How can a binder grip a surface where small hydrophobic side chains lie among acidic groups and exposed backbone? It has to cover the nonpolar patches while finding partners for any polar groups it takes out of water. Here a nanobody faces that task on a MerR HTH family regulatory protein from Parafilimonas. Every structure and outcome below is computed, and no affinity is measured.

Target sequence: MENKNLVPAMVCCEHYKIELSFIHSLEQYGFIKTVRVDADEFLEEDELQTLEKFIRMHYELDINMQGIEAINFLLERVQNMKNEIAHLRSRLNVYETKSFHDNL

Starting nanobody: QVQLQESGGGLVQPGGSLRLSCAASGSISSIYTMGWYRQAPGKQRELVAAITSGGLSGYADSVKGRFTISRDNAKNTVYLQMNSLKPEDTAVYYCTAIYRGEKELYWGQGTQVTVSS

Modelled complex:
């Protein structure tokens, strides 16, 4: 199992110019995971892309946590539809390849 | 085996400055995050400043603008420049490290900083 590098939450707050309360809100909603080491909070390095997404929604687009929740729900639906399209395209490619061979 | 050696603590008057150093030995190239904690008598340890191997740093609100953390990755050494010291900065300061891929803090033995007239 791969272990991920840990970045202190205070470093994330300084780098992104965000409040720690925002990270706590994201964690409460289940949108991001934190790791508690001793008495302090850390984020895994691979969570930073996810954090950046929510930062844009909240700080750049002025979307509150309820709006972020709704958007996250819709984004999950879009991802599910993308996966279904990929599966259907894969199945169609099999049929098109098969049809090509059959016409010969 | 990781060992962290702090230096630079001491007694200083209010408004004075100190520079703490912490050198890591052992698996030097593997350290991802280094930082400083402090513990005043009767209080819980608190993270004061931290820095990643990539140079991202952060500070507790109580020390912002007064303390500066820096890191020499070639030497696996972290420094804490403490300016405008106040009596409430009096504490034992601990150097810490987190290795790449680990979720455990490694601790130094601590160095006393006392800010008093």
């Amino acid at each position: 199992m791969e272990n991920k590098n840990l970045v202190p939450a205070m470093v994330c707050c300084e780098h992104y110019k965000i409040e720690l309360s925002f990270i706590h809100s994201l964690e409460q909603y289940g949108f991001i995971k934190t790791v508690r080491v001793d008495a302090d909070e850390f984020l895994e390095e691979d969570e930073l892309q996810t954090l950046e997404k929510f930062i844009r929604m909240h700080y750049e687009l002025d979307i509150n946590m309820q709006g972020i929740e709704a958007i996250n729900f819709l984004l999950e639906r879009v991802q599910n539809m993308k996966n279904e399209i990929a599966h259907l395209r894969s199945r169609l490619n099999v049929y098109e390849t098969k049809s090509f061979h059959d016409n010969l | 085996q990781v060992q962290l050696q702090e230096s630079g603590g001491g007694l200083v008057q209010p408004g004075g400055s100190l520079r703490l150093s912490c050198a890591a030995s052992g698996s030097i190239s593997s350290i991802y995050t280094m930082g400083w904690y402090r513990q005043a008598p009767g209080k819980q340890r608190e993270l004061v400043a931290a820095i990643t191997s990539g140079g991202l740093s952060g500070y507790a609100d109580s020390v912002k603008g007064r303390f500066t953390i820096s890191r020499d990755n070639a030497k696996n050494t972290v420094y804490l420049q403490m300016n405008s010291l106040k009596p409430e900065d009096t504490a034992v300061y601990y150097c810490t490290a987190i290795y790449r891929g680990e979720k455990e803090l490694y601790w130094g033995q601590g160095t006393q900083v006392t800010v008093s007239s």

Numbering runs sequentially along each chain, without an antibody scheme. Every replacement is in the nanobody, and each step is made on and compared with the parent, the best design so far.

Problem: G101 in CDR3 hydrogen bonds through its backbone to target N3 and N5. What does G101A do?

Solution: Predicted binding is reduced, so the parent stays. A101 has no steady contact, and binder Y32 lets go of target L6 and V7. The added methyl may shift the loop away from its partners.

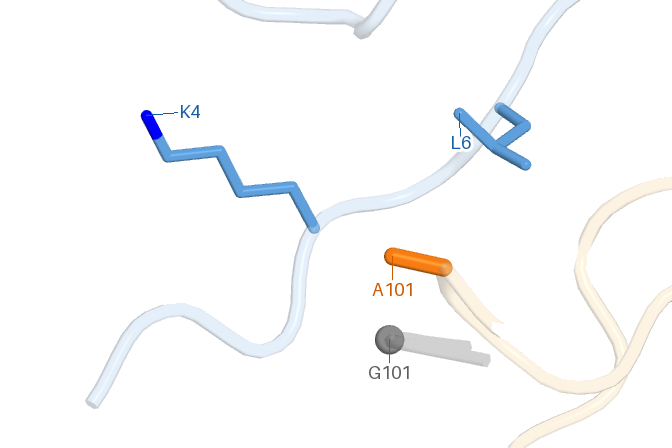
G101A near target K4 and L6, with the old binder laid onto the new pose, the old side chain gray, the new one orange and target residues blue. Here and below, any dashes link polar atoms that lie close in one sampled model; only those that persist from model to model count as bonds in the text.

Problem: Y32 in CDR1 lies against target N5, L6, V7 and E45 and hydrogen bonds to E45, while L56 in CDR2 meets target H15. How does Y32L+L56R fare?

Solution: Predicted affinity falls sharply, and the pair is dropped. The binder cannot be placed reliably, leaving no contacts to interpret. Loss of the broad ring is a plausible cause, but so is the new charge.

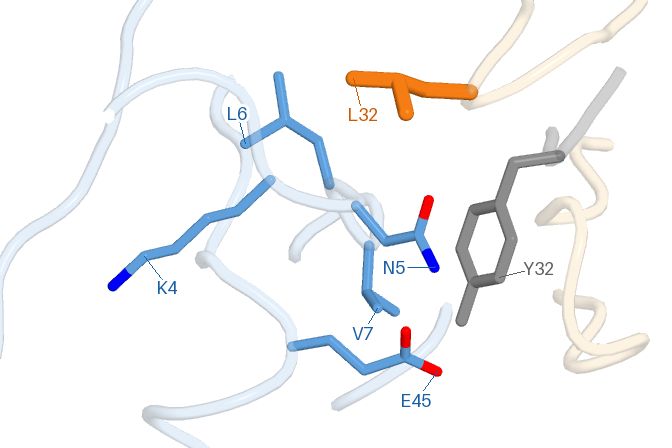
Y32L with target K4, N5, L6, V7 and E45.

Problem: S57 in CDR2 only grazes target V11 and E14. What follows from S57Y?

Solution: Predicted binding is improved, and S57Y joins the parent. The tyrosine still only grazes those residues, while binder L105 gains contact with target D38. The local contacts do not explain the gain.

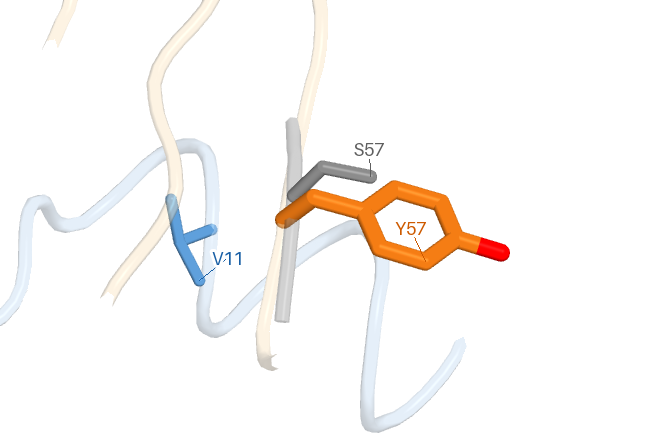
S57Y beside target V11.

Problem: T33 in CDR1 hydrogen bonds to the backbone of target L6 and rests on P8, while binder Y57 brushes target V11 and E14. What about T33M+Y57I?

Solution: This is expected to be a much weaker binder and is set aside. M33 keeps the P8 contact without the hydrogen bond, I57 remains peripheral, and binder L105 leaves target D38. Methionine's lack of a hydroxyl probably matters, though removing the tyrosine may cost something too.

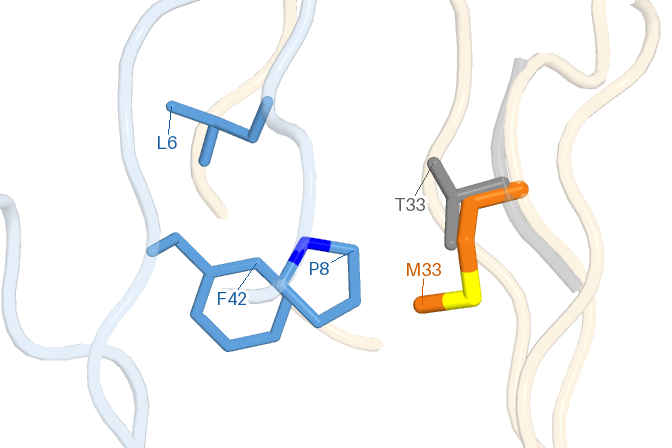
T33M with target L6, P8 and F42.

Problem: In the parent, T33 holds target L6 and P8, and the G101 backbone bonds to target N5. Does T33I+G101N help or hurt?

Solution: Predicted affinity falls, and the parent stands. N101 makes backbone bonds to target N3 and N5, and the framework gains contacts with target D38 and D40. However, I33 retains only P8, and binder Y32 loses target V7 and E45. These CDR1 losses seem to outweigh the gains.

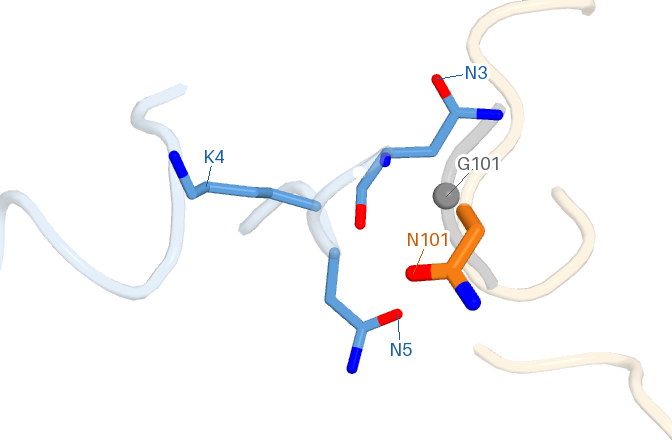
G101N with target N3, K4 and N5.

Problem: Y32 covers target N5, L6, V7 and E45, bonding to the last. K103 in CDR3 touches target L6 and forms a salt bridge with E44. What comes of Y32F+K103Y?

Solution: The pair is predicted to stabilize the complex and is carried forward. F32 covers the same residues without the hydrogen bond. Y103 spreads across target N3, K4, L6, V35 and E44, hydrogen bonding to E44 and the K4 backbone, and binder R100 now meets target N5. A ring with a polar tip seems well suited to this mixed patch, although neither replacement is tested alone.

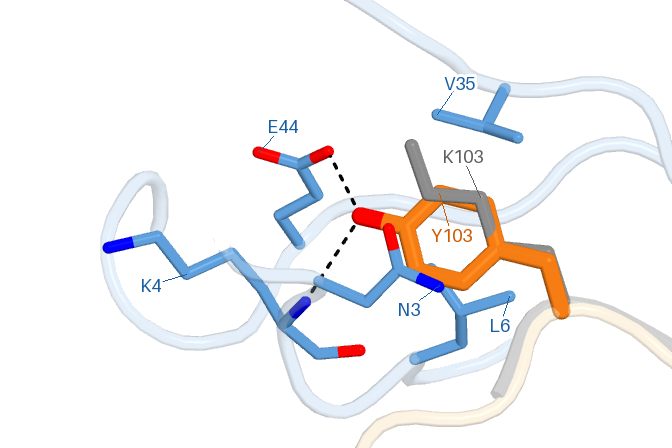
K103Y among target N3, K4, L6, V35 and E44.

Problem: I28 in CDR1 has no lasting contact with the target. What is the effect of I28T?

Solution: Predicted binding is essentially unchanged, and the parent keeps I28. Threonine makes no steady contact either, which probably explains the indifference.

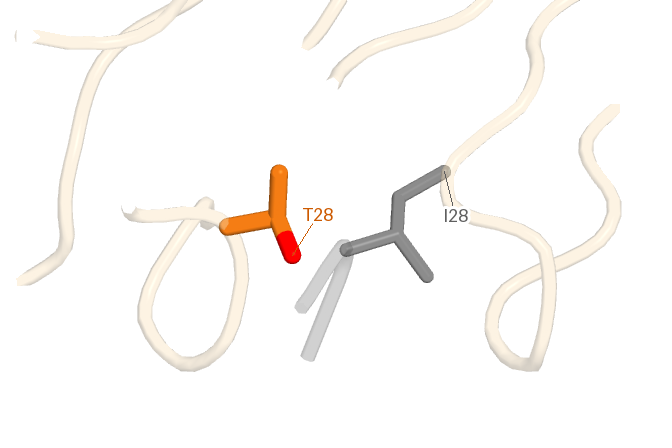
I28T, with the old binder laid onto the new pose and no target residue near enough to draw.

Problem: In CDR2, A50 lightly touches target P8 and V11, and G58 skims target M10, V11 and E14. What happens with A50M+G58H?

Solution: Predicted binding is greatly reduced, so neither is kept. The binder adopts a different pose, with both new side chains on target F73 and H58 also bonded to target R77. The larger residues may not fit the original arrangement.

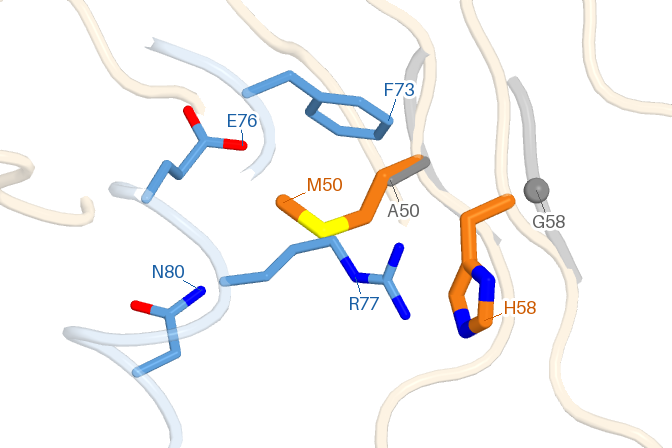
A50M+G58H with target F73, E76, R77 and N80, the old binder laid onto the new pose.

Problem: A50 sits at the edge of target P8 and V11, and L105 in CDR3 leans on target V37 and D38. How does A50V+L105Y compare?

Solution: It is predicted to destabilize the complex severely and is discarded. V50 reaches target P8, and Y105 covers target V37, D38 and F42 while bonding to D40. Binder Y37 and Y103 lose their packing against target D40 and K4, respectively. Crowding is possible, but the contacts hardly account for so large a drop.

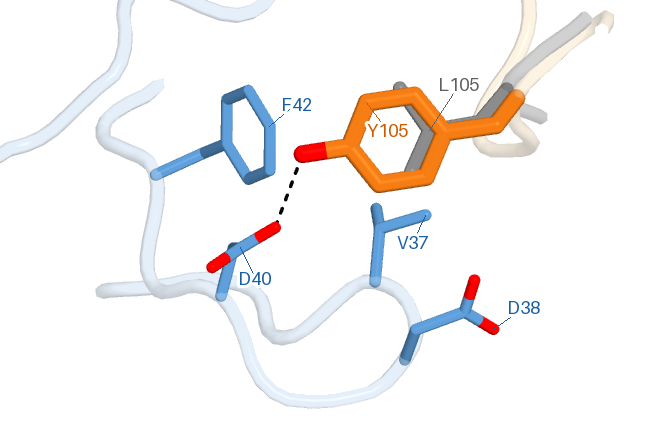
L105Y with target V37, D38, D40 and F42.

Problem: The G101 backbone bonds to target N3 and N5, and Y103 spans target N3, K4, L6, V35 and E44. Where does G101T+Y103S lead?

Solution: The variant is expected to be a weaker binder, so the parent remains. Both new residues make only glancing contacts, and the hydrogen bonds at both positions vanish. Serine has a hydroxyl but is probably too short to put it where tyrosine does.

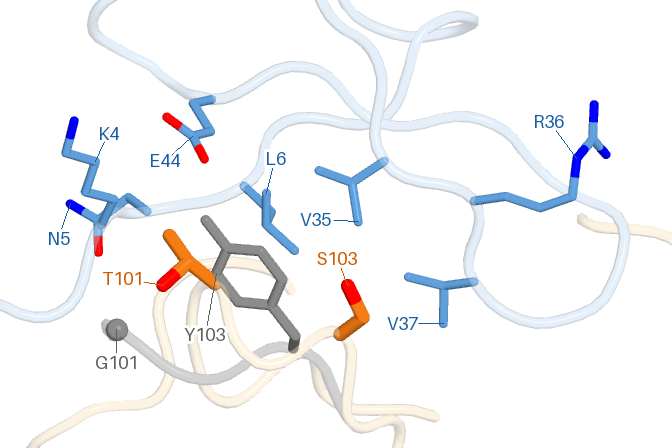
G101T+Y103S with target K4, N5, L6, V35, V37 and E44.

Problem: T33 bonds to the target's L6 backbone and sits against P8. What does T33S do on its own?

Solution: Predicted affinity falls, and threonine is retained. S33 scarcely reaches either residue and loses the hydrogen bond despite its hydroxyl. Threonine's methyl likely both supplies packing and holds the hydroxyl in position.

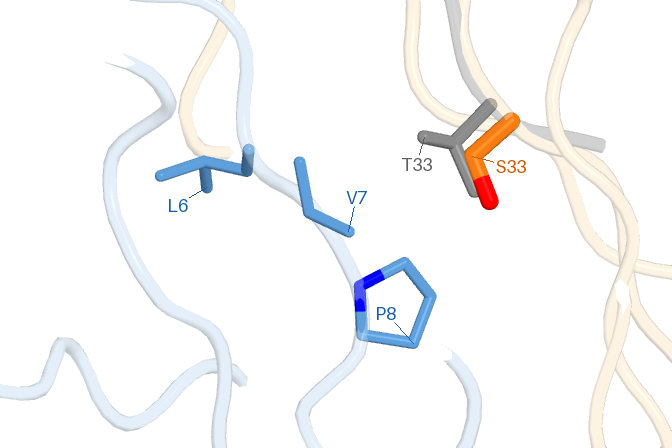
T33S with target L6, V7 and P8.

Problem: F32 lies over target N5, L6, V7 and E45, and Y57 brushes target V11, E14 and H15. What results from F32N+Y57A?

Solution: Predicted binding is reduced by a wide margin, and the pair is rejected. No reliable pose emerges. This echoes the earlier loss of a ring at binder position 32, though both steps include a second replacement.

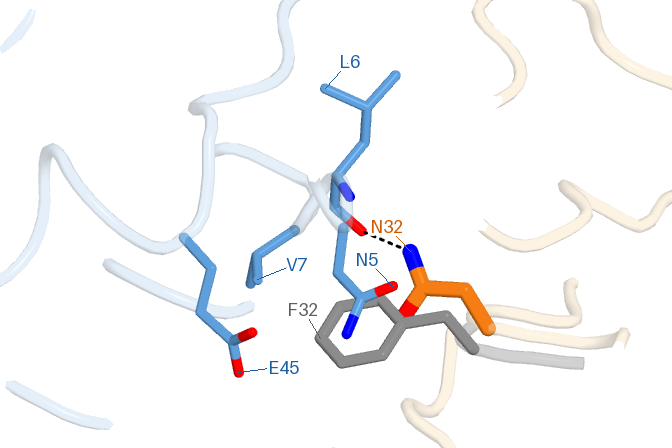
F32N with target N5, L6, V7 and E45.

Problem: R100 in CDR3 rests on target N5, and Y103 bonds to target K4 and E44 while also covering N3, L6 and V35. How does R100A+Y103F fare?

Solution: The step is predicted to destabilize the complex and is not adopted. A100 hardly meets N5, and F103 keeps only K4 and L6, with neither hydrogen bond. The tyrosine hydroxyl appears to anchor the ring, though the lost arginine contact may contribute.

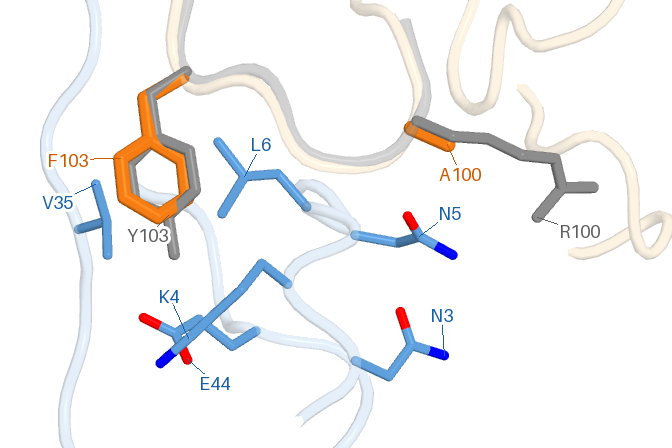
R100A+Y103F with target N3, K4, N5, L6, V35 and E44.

Problem: I98 in CDR3 contacts target F42, and Y103 occupies the target patch around K4, L6 and E44. What about I98V+Y103N?

Solution: Predicted binding is reduced, leaving the parent in place. V98 keeps F42 and adds target L6, but N103 merely skims target L6, V35 and V37. The missing tyrosine is the likelier cause.

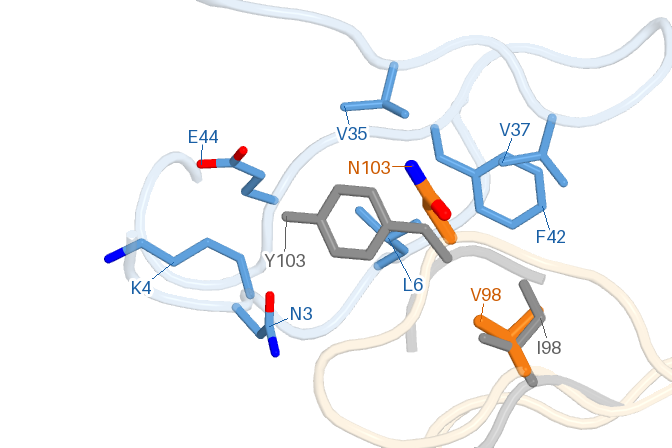
I98V+Y103N with target N3, K4, L6, V35, V37, F42 and E44.

Problem: G58 lies just within reach of target M10, V11 and E14. What does G58L do?

Solution: Predicted affinity falls, so glycine stays. The pose changes, placing L58 on target F73. Since the histidine variant also moves, the original pose probably has little room here.

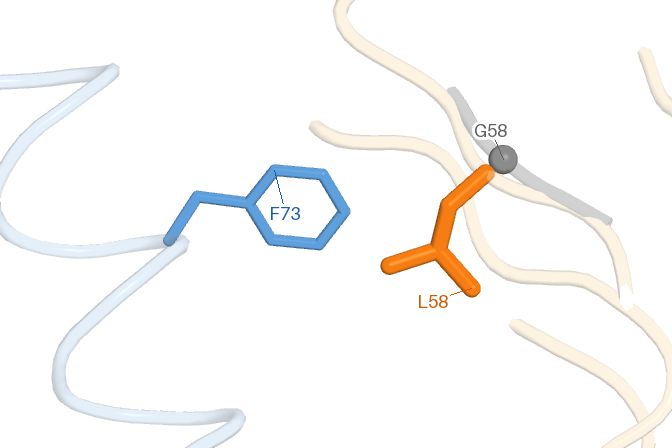
G58L with target F73, the old binder laid onto the new pose.

Problem: T52 in CDR2 grazes target V7 and V11, and L105 lies against target V37 and D38. What follows from T52I+L105N?

Solution: Predicted affinity rises, and this becomes the parent. I52 settles on target V7, and N105 hydrogen bonds to target D38. Binder A50 gains target P8 and M10 and binder L47 gains target D40, while the salt bridge from binder K64 to target E14 is lost. Each replacement plausibly matches its neighbor better, hydrophobe to valine and amide to carboxylate, but their shares cannot be separated.

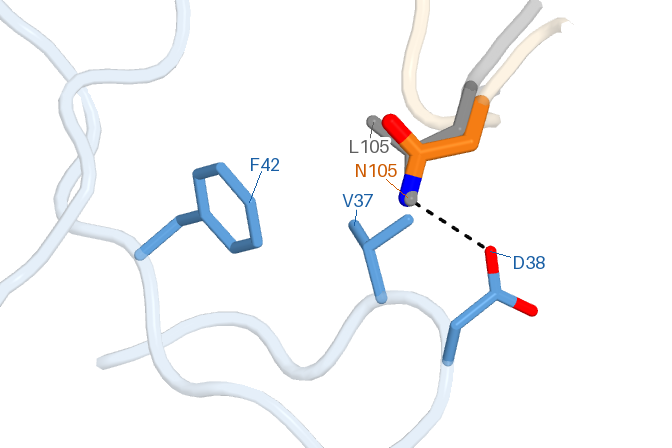
L105N with target V37, D38 and F42.

The best design overall is Y32F+T52I+S57Y+K103Y+L105N. It is expected to be a much stronger binder than the start, and its interface is predicted with moderate confidence.

Final nanobody: QVQLQESGGGLVQPGGSLRLSCAASGSISSIFTMGWYRQAPGKQRELVAAIISGGLYGYADSVKGRFTISRDNAKNTVYLQMNSLKPEDTAVYYCTAIYRGEYENYWGQGTQVTVSS

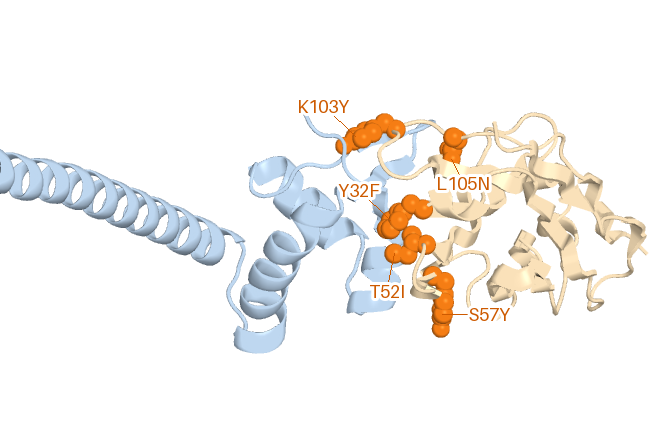
The final complex, with the target pale blue, the binder pale orange and side chains that differ from the start as orange spheres.

What does this target want from a binder? The predictions favor a close grip on its stretch from N3 to P8. On the binder, that means an aromatic ring at 32, threonine at 33 to bond to the target backbone, glycine at 101, and tyrosine at 103 to link target K4 and E44. Tyrosine at 57 helps and ends up against target E14. A hydrophobe at 52 for target V7 and a small hydrogen bond donor at 105 for target D38 are favored as a pair, while binder Y37, L47 and I98 cover target D40, M10 and F42.

The predictions disfavor bulk at binder position 58 and even small changes at 33 or 101. With less certainty, since the evidence comes from paired replacements, they also argue against removing the ring at 32, giving up tyrosine at 103, or enlarging 50 and 105.